Antibody variants against a probable thioredoxin

Our target was a probable thioredoxin from Archaeoglobus fulgidus. The site spanned one face of a helix and the loops around it, and the binder was an antibody Fv.

Target sequence: MVMMKLFTSPTCPYCPKAEKVVSKVAKEEGVLAINLPVNTDEGLKEALKFGIRGVPALVINDKYLILGVPDEGELRQLIRKLKGGEEYGAS

Starting design: VH: EVQLVQSGAEVKKPGSSVKVSCKASGGNFSYYLISWVRQAPGQGLEWMGGIVPILDTGNYAQKFQGRVTITADESTSTAYMELSSLRSEDTAVYYCARLDWDTGAFDIWGQGTLVTVSS VL: NFMLTQPHSVSESPGKTVTISCTRSSGKLGRGQLYWYQQRPGSAPTTVIYRGSNRASGVPDRFSGSIDSSSNSASLTISGLKTEDEADYYCQSYDSTTKVDVFGGGTKLTVL

Predicted complex (target, then binder):
Amino acid sequence: MVMMKLFTSPTCPYCPKAEKVVSKVAKEEGVLAINLPVNTDEGLKEALKFGIRGVPALVINDKYLILGVPDEGELRQLIRKLKGGEEYGAS
Amino acid sequence: EVQLVQSGAEVKKPGSSVKVSCKASGGNFSYYLISWVRQAPGQGLEWMGGIVPILDTGNYAQKFQGRVTITADESTSTAYMELSSLRSEDTAVYYCARLDWDTGAFDIWGQGTLVTVSS
Amino acid sequence: NFMLTQPHSVSESPGKTVTISCTRSSGKLGRGQLYWYQQRPGSAPTTVIYRGSNRASGVPDRFSGSIDSSSNSASLTISGLKTEDEADYYCQSYDSTTKVDVFGGGTKLTVL
């Protein structure tokens, strides 16, 4: 099971672009994606757990951290590898 | 517009403690990292630690562990840094700074508080 | 536990270009974890560059930042130098694993 957690804020200028990329890949690959705003208790606690200091940021399977707007092609490749049960070593 | 206003300069003797305040105005306080950074005369910036007020948990640089306590009061939108067992090398300007979630940078800084430790 | 090493000082004439380096001693320097601050005497620092290469609001486009993975370093480049650029410049990074902030030692820029 692949799960994407996208950390955002209401004022973040690049978060709409990150949301579009993540939503598109999640739909194409049939995997779960959720938004976690850092101005909420849950989003803030999760962001700090993963050492996130700025948004947008993306965590996949509670392990793989991508800072900033993810590249759509690279994200798709990572999701496909993780769906195949592979461990991905990039942070 | 968010501003951080710190308490005034202090002169302390070795072995004593100092508590510096940092009051936030004009914005959300509880969900933002407030960090403390000091600068000795003629020296660089040195991170001491920080707190996220709503979670009420401090994180400290190893160098200051055991001597520094960072706290926050949500009702007054004020963060505090207390440094104990003061030494002459603790003479510095102490800044508070707030993280901007949208950049990840410390974008808002207090004016600084000079703490002088002398016998 | 890592250090960020900067040159102690750099100088150049108005209209020229300078580059200030910032090298991480151990562990990989990530693009999203590198920041640059400007500090004038008697003042608090202000943000110049965030996440390796993004200019903060109000910063002129003659300021730019970059990351070189092969040397594990960052650079702040200031083109078209002006006398108002004379200041101390600090790089800073955050380690998401150890959750610590580290500042570089600072670089005094003199514009002659």

Binder residues carry HC or LC, for heavy or light chain, and residues without a prefix belong to the target. Numbering is sequential along each chain. Every structure and binding effect here was computed rather than measured, so however believable, each remains a prediction.

At the start, HC W101 in CDR-H3 lay against V38, L44, A47, I52 and R53, while HC D102 hydrogen-bonded to S9 and T11. CDR-H1 and CDR-H2 covered the helix from D41 to L48, and LC D101 formed a salt bridge with R53. Each step was built on the current lead and compared with it.

1. The bottom line on HC W101L/LC D101W was far poorer predicted binding. The antibody adopted a different pose, with HC L101 beside Y14 and G68, away from the tryptophan's hydrophobic patch and its backbone bond to V55. LC W101 touched R53 but could not pair with its charge. Either loss might have unseated the binder, and the starting design remained the lead.

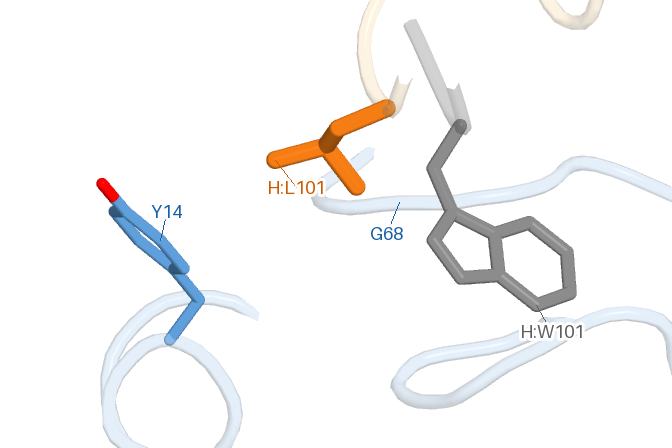
HC W101L near target Y14 and G68, with the old binder laid onto the new pose, the old side chain gray, the new one orange and target residues blue. Only one of the repeated predictions is pictured each time, with dashes for its possible hydrogen bonds; the text goes by what most predictions agree on, which may be fewer bonds.

2. The binder was changed by HC Y31H/HC W101F, with no net effect on predicted binding. In CDR-H1, histidine preserved the tyrosine's hydrogen bond to D41. Phenylalanine gave up A47 and I52 but held V38, L44, R53 and the backbone bond to V55, so a smaller aromatic ring seemed adequate. Neither change was kept.

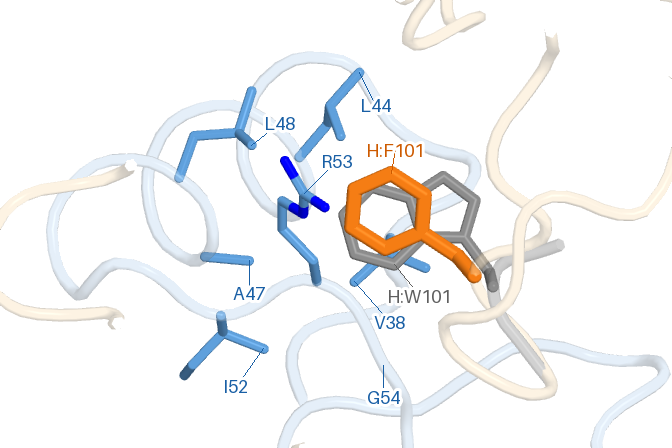
HC W101F among target V38, L44, A47, I52 and R53.

3. Upon HC L55V/LC K99E, the complex was predicted to form about as readily. The shorter valine in CDR-H2 met L48 instead of L44 and K45. In CDR-L3, a hydrogen bond to the L48 backbone gave way to contact with G51 and a backbone hydrogen bond to R53. These trades may have balanced out, and the lead stood.

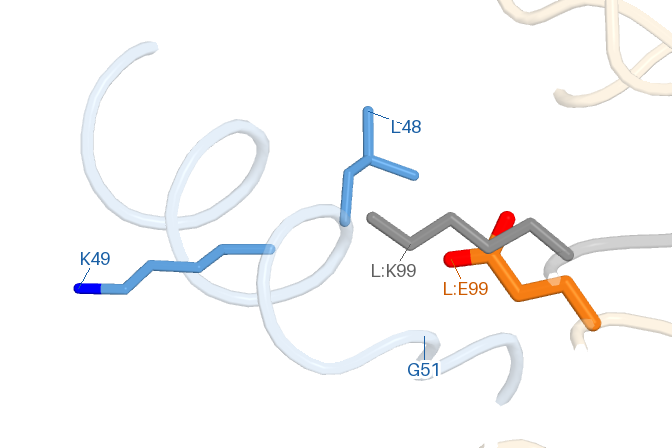
LC K99E beside target L48, K49 and G51.

4. When HC W101F/HC G104S was assessed, the modelled binder performed like the current lead. Phenylalanine again covered less of the hydrophobic patch. Serine, replacing a CDR-H3 glycine that only grazed the target, added a hydrogen bond to the R53 backbone. A small gain could have offset a small loss, or both could have been neutral. The pair was set aside.

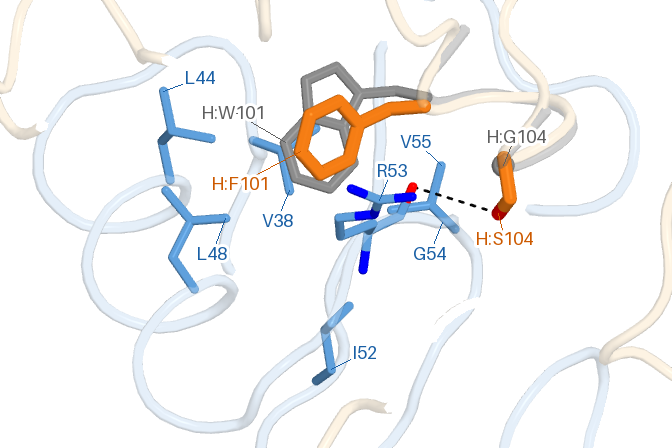
HC W101F/HC G104S with target V38, L44, R53, G54 and V55.

5. The verdict on LC K28E/LC L29I was essentially unchanged predicted binding. Neither CDR-L1 position made lasting contact with the target before or after, which probably explains why even a charge reversal mattered little. Elsewhere, LC R51 moved its hydrogen bond from the backbone of V55 to that of G54. The starting design stayed in place.

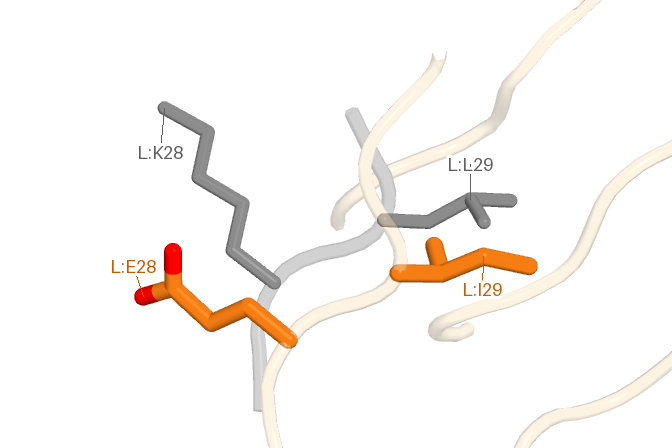
LC K28E/LC L29I, with no target residue near enough to draw.

6. For HC Y31H/HC I54L, the bottom line was improved predicted binding. Histidine reproduced the tyrosine's contacts, including the bond to D41. In CDR-H2, where isoleucine had only brushed the helix, leucine settled against D41 and K45, perhaps because it branches farther from the backbone. HC W101 also gained L48 and G54. The credit could not be divided, and both changes entered the new lead.

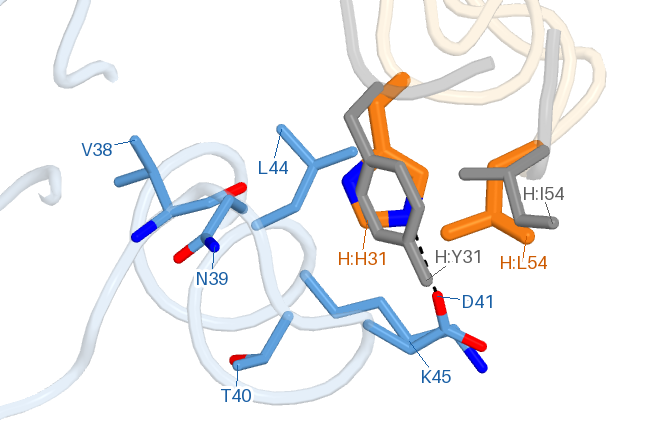
HC Y31H/HC I54L facing target N39, T40, D41, L44 and K45.

7. Next came HC S30R/LC S96I, and computed binding showed no net change. The long arginine reached from CDR-H1 to form a salt bridge with D41, while isoleucine in CDR-L3 exchanged serine's bond to the G51 backbone for nonpolar contact with L65 and L67. However, HC H31 lost packing against N39 and D41, possibly cancelling any benefit. The step 6 design remained the lead.

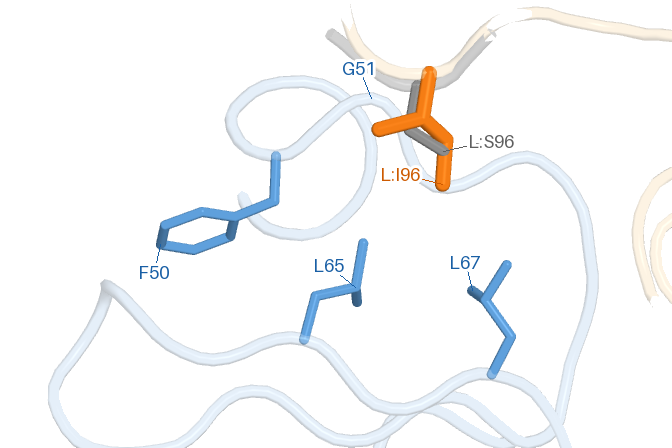
LC S96I near target F50, G51, L65 and L67.

8. With HC W101F/LC S96T, the complex was expected to form as readily as before. Phenylalanine retained V38, L44, L48 and R53, along with the backbone bond to V55. Threonine lacked serine's hydrogen bond to G51 but reached L65, plausibly through its extra methyl group. Both appeared tolerated, and neither was carried forward.

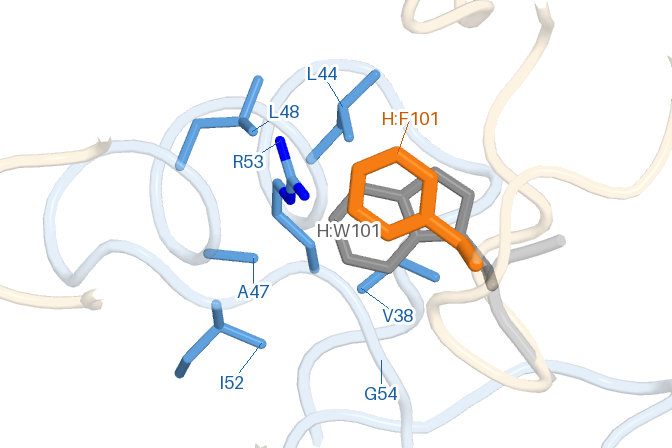
HC W101F against target V38, L44, L48, I52 and R53.

9. On assessment of HC H31V/LC Y50I, the binder was predicted to underperform the current lead. Valine touched only L44, giving up N39, T40 and the hydrogen bond to D41, which its side chain cannot make. The framework residue LC Y50 had merely skimmed Y14, and isoleucine made no stable contact. That made the heavy-chain change the likelier cause, though it was not tested alone. Both were dropped.

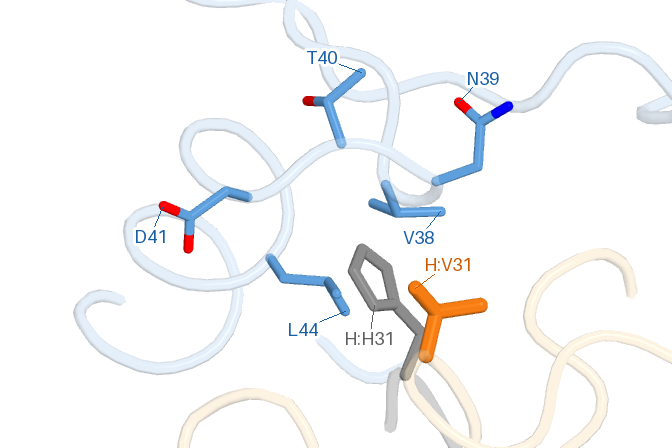
HC H31V beside target N39, T40, D41 and L44.

10. The computed verdict on HC S30R/HC W101F was unchanged binding. Arginine again paired with D41, and again HC H31 stopped packing against that residue, suggesting that the neighbours competed for room. Phenylalanine held the core of its patch but let go of A47, I52 and G54. The lead did not change.

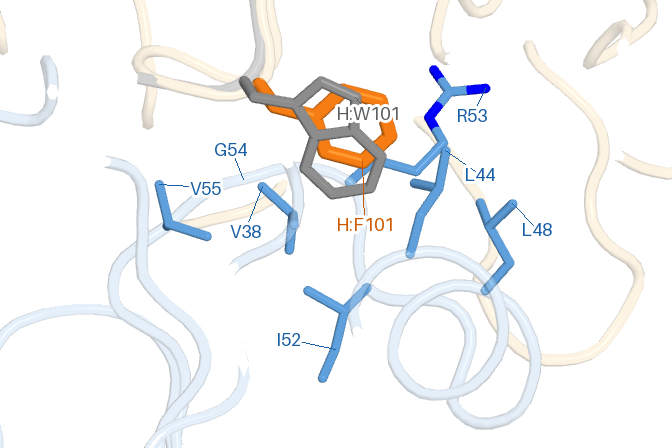
HC W101F with target V38, L44, L48, R53 and V55.

11. The upshot of HC H31S/HC L54Y was much poorer predicted binding. Serine lost histidine's hydrogen bond and its packing from N39 to D41, while tyrosine scarcely met D41 and lost K45. Serine was probably too short, and the tyrosine ring may have fitted badly where leucine had sat. With both positions loosened from the same end of the helix, the variant was discarded.

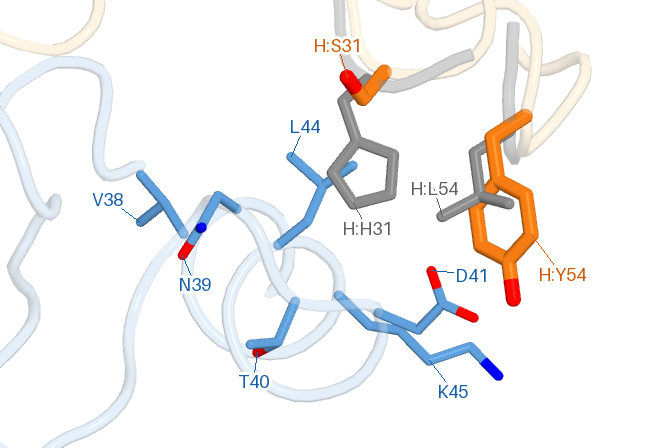
HC H31S/HC L54Y opposite target N39, T40, D41, L44 and K45.

12. The binder received HC L54K/HC W101F, and what followed was a predicted impairment. Lysine stayed against D41 without forming a salt bridge and lost K45, whose like charge may have repelled it. Phenylalanine kept V38, L44 and R53. Its tolerance in earlier pairs cast suspicion on the lysine, although a joint effect remained possible. Neither was retained.

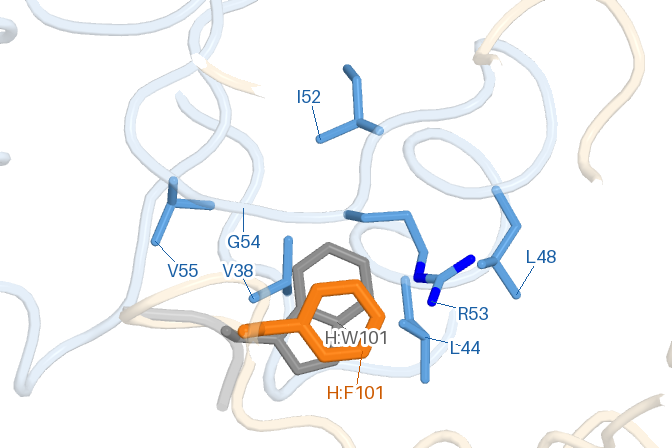
HC W101F near target V38, L44, I52, R53 and V55.

13. Upon HC D102Y/LC N54V, the modelled complex formed far less readily. Tyrosine lay along C12, P13 and Y14 and made a backbone bond with V55, but aspartate's hydrogen bonds to S9 and T11 were gone. Valine in CDR-L2 also gave up asparagine's bond to Y14. The new packing apparently could not replace these polar contacts, and the lead held.

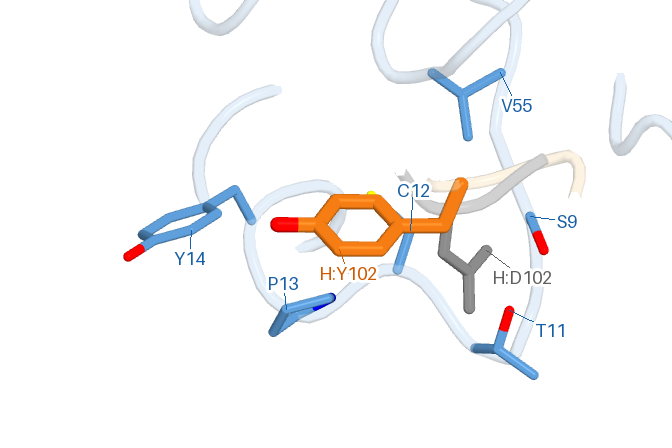
HC D102Y at target S9, T11, C12, P13, Y14 and V55.

14. Assessed with HC W101F/LC Y94D, the binder matched the current lead in predicted binding. Aspartate in CDR-L3 kept tyrosine's contact with R53 and added a salt bridge, while phenylalanine lost A47, L48 and G54. Since LC D101 already offered R53 a negative charge, another may have added little. This pair was left behind.

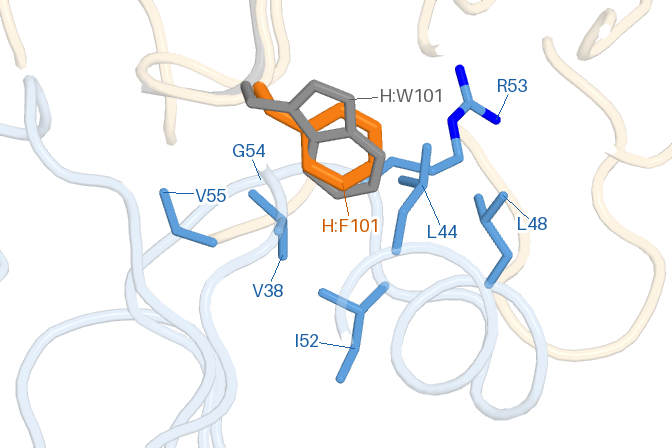
HC W101F alongside target V38, L44, I52, R53 and G54.

15. The verdict on HC G104S/LC S96I was slightly improved predicted binding. Isoleucine surrendered the hydrogen bond to G51 but nestled against G51, I52 and L65, a surface suited to a nonpolar side chain. HC S104, like the glycine before it, only grazed R53 and G54. Each change had appeared in a neutral pair, so the small gain could not be assigned to either. Both joined the lead.

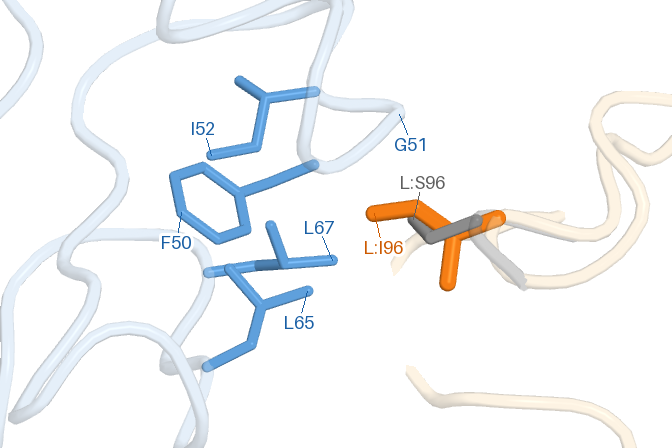
LC S96I against target G51, I52, L65 and L67.

16. The bottom line on HC S30R/HC D100N was slightly better computed binding. Arginine replaced serine's glancing contact with L44 by a salt bridge to D41, and HC H31 gained a bond to the N39 backbone. In CDR-H3, HC D100 had hardly touched R53, and asparagine made no persistent contact. The same salt bridge had brought no net gain earlier, so the partner change or the newer background may have mattered. Both were carried forward.

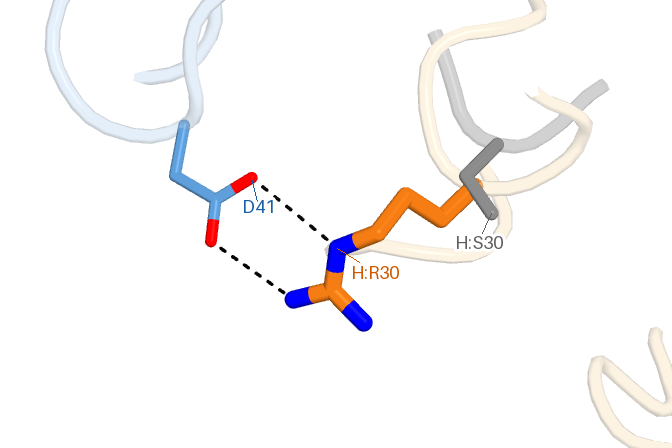
HC S30R with target D41.

17. The binder was altered by HC L55D/LC R51S, with no net effect expected on binding. Aspartate rested against L48 as leucine had, while serine in CDR-L2 lost arginine's hydrogen bond to the V55 backbone. HC W101 also lost L48. The contacts did not explain why this cost so little, and the lead was kept.

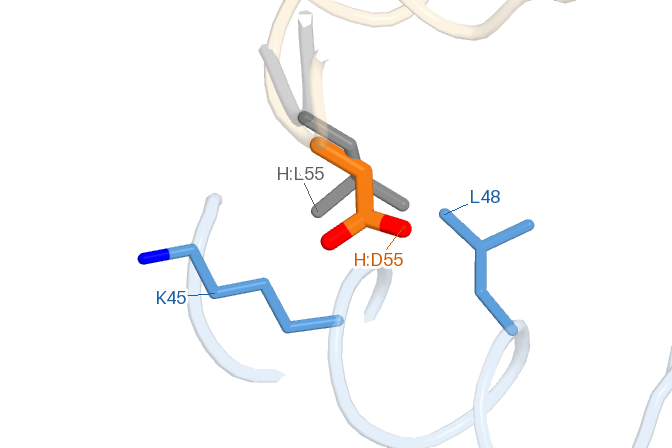
HC L55D beside target K45 and L48.

The best design overall was the one from step 16, carrying HC S30R/HC Y31H/HC I54L/HC D100N/HC G104S/LC S96I. It was predicted to bind far better than the start, with a confidently modelled interface.

Final design: VH: EVQLVQSGAEVKKPGSSVKVSCKASGGNFRHYLISWVRQAPGQGLEWMGGIVPLLDTGNYAQKFQGRVTITADESTSTAYMELSSLRSEDTAVYYCARLNWDTSAFDIWGQGTLVTVSS VL: NFMLTQPHSVSESPGKTVTISCTRSSGKLGRGQLYWYQQRPGSAPTTVIYRGSNRASGVPDRFSGSIDSSSNSASLTISGLKTEDEADYYCQSYDITTKVDVFGGGTKLTVL

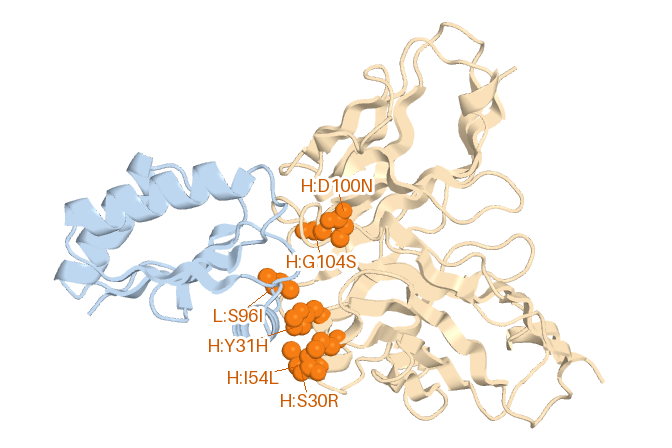
The whole final complex, with the target pale blue, the binder pale orange and side chains that differ from the start as orange spheres.

So what did this target want? At the centre, the predictions favored an aromatic residue at HC 101, tryptophan or phenylalanine, lying on V38, L44 and R53 with its backbone bonded to V55. Beside it they favored aspartate at HC 102 for S9 and T11. In the best design, R53 was flanked by HC L33, HC L99 and LC Y94, its charge paired with LC D101 and its backbone bonded to HC S104.

Along the helix, they favored histidine or tyrosine at HC 31 to hydrogen-bond with D41, and leucine at HC 54 to lie across D41, L44 and K45. Arginine at HC 30, facing D41, and isoleucine at LC 96, facing I52 and L65, accompanied small gains, but only in certain combinations. HC 55, LC 51 and LC 99 appeared more forgiving.

The things to avoid, all inferred from paired changes, were a short side chain at HC 31, lysine or tyrosine at HC 54, giving up the side-chain hydrogen bonds of HC D102 and LC N54, and removing the aromatic ring at HC 101 together with the acid at LC 101.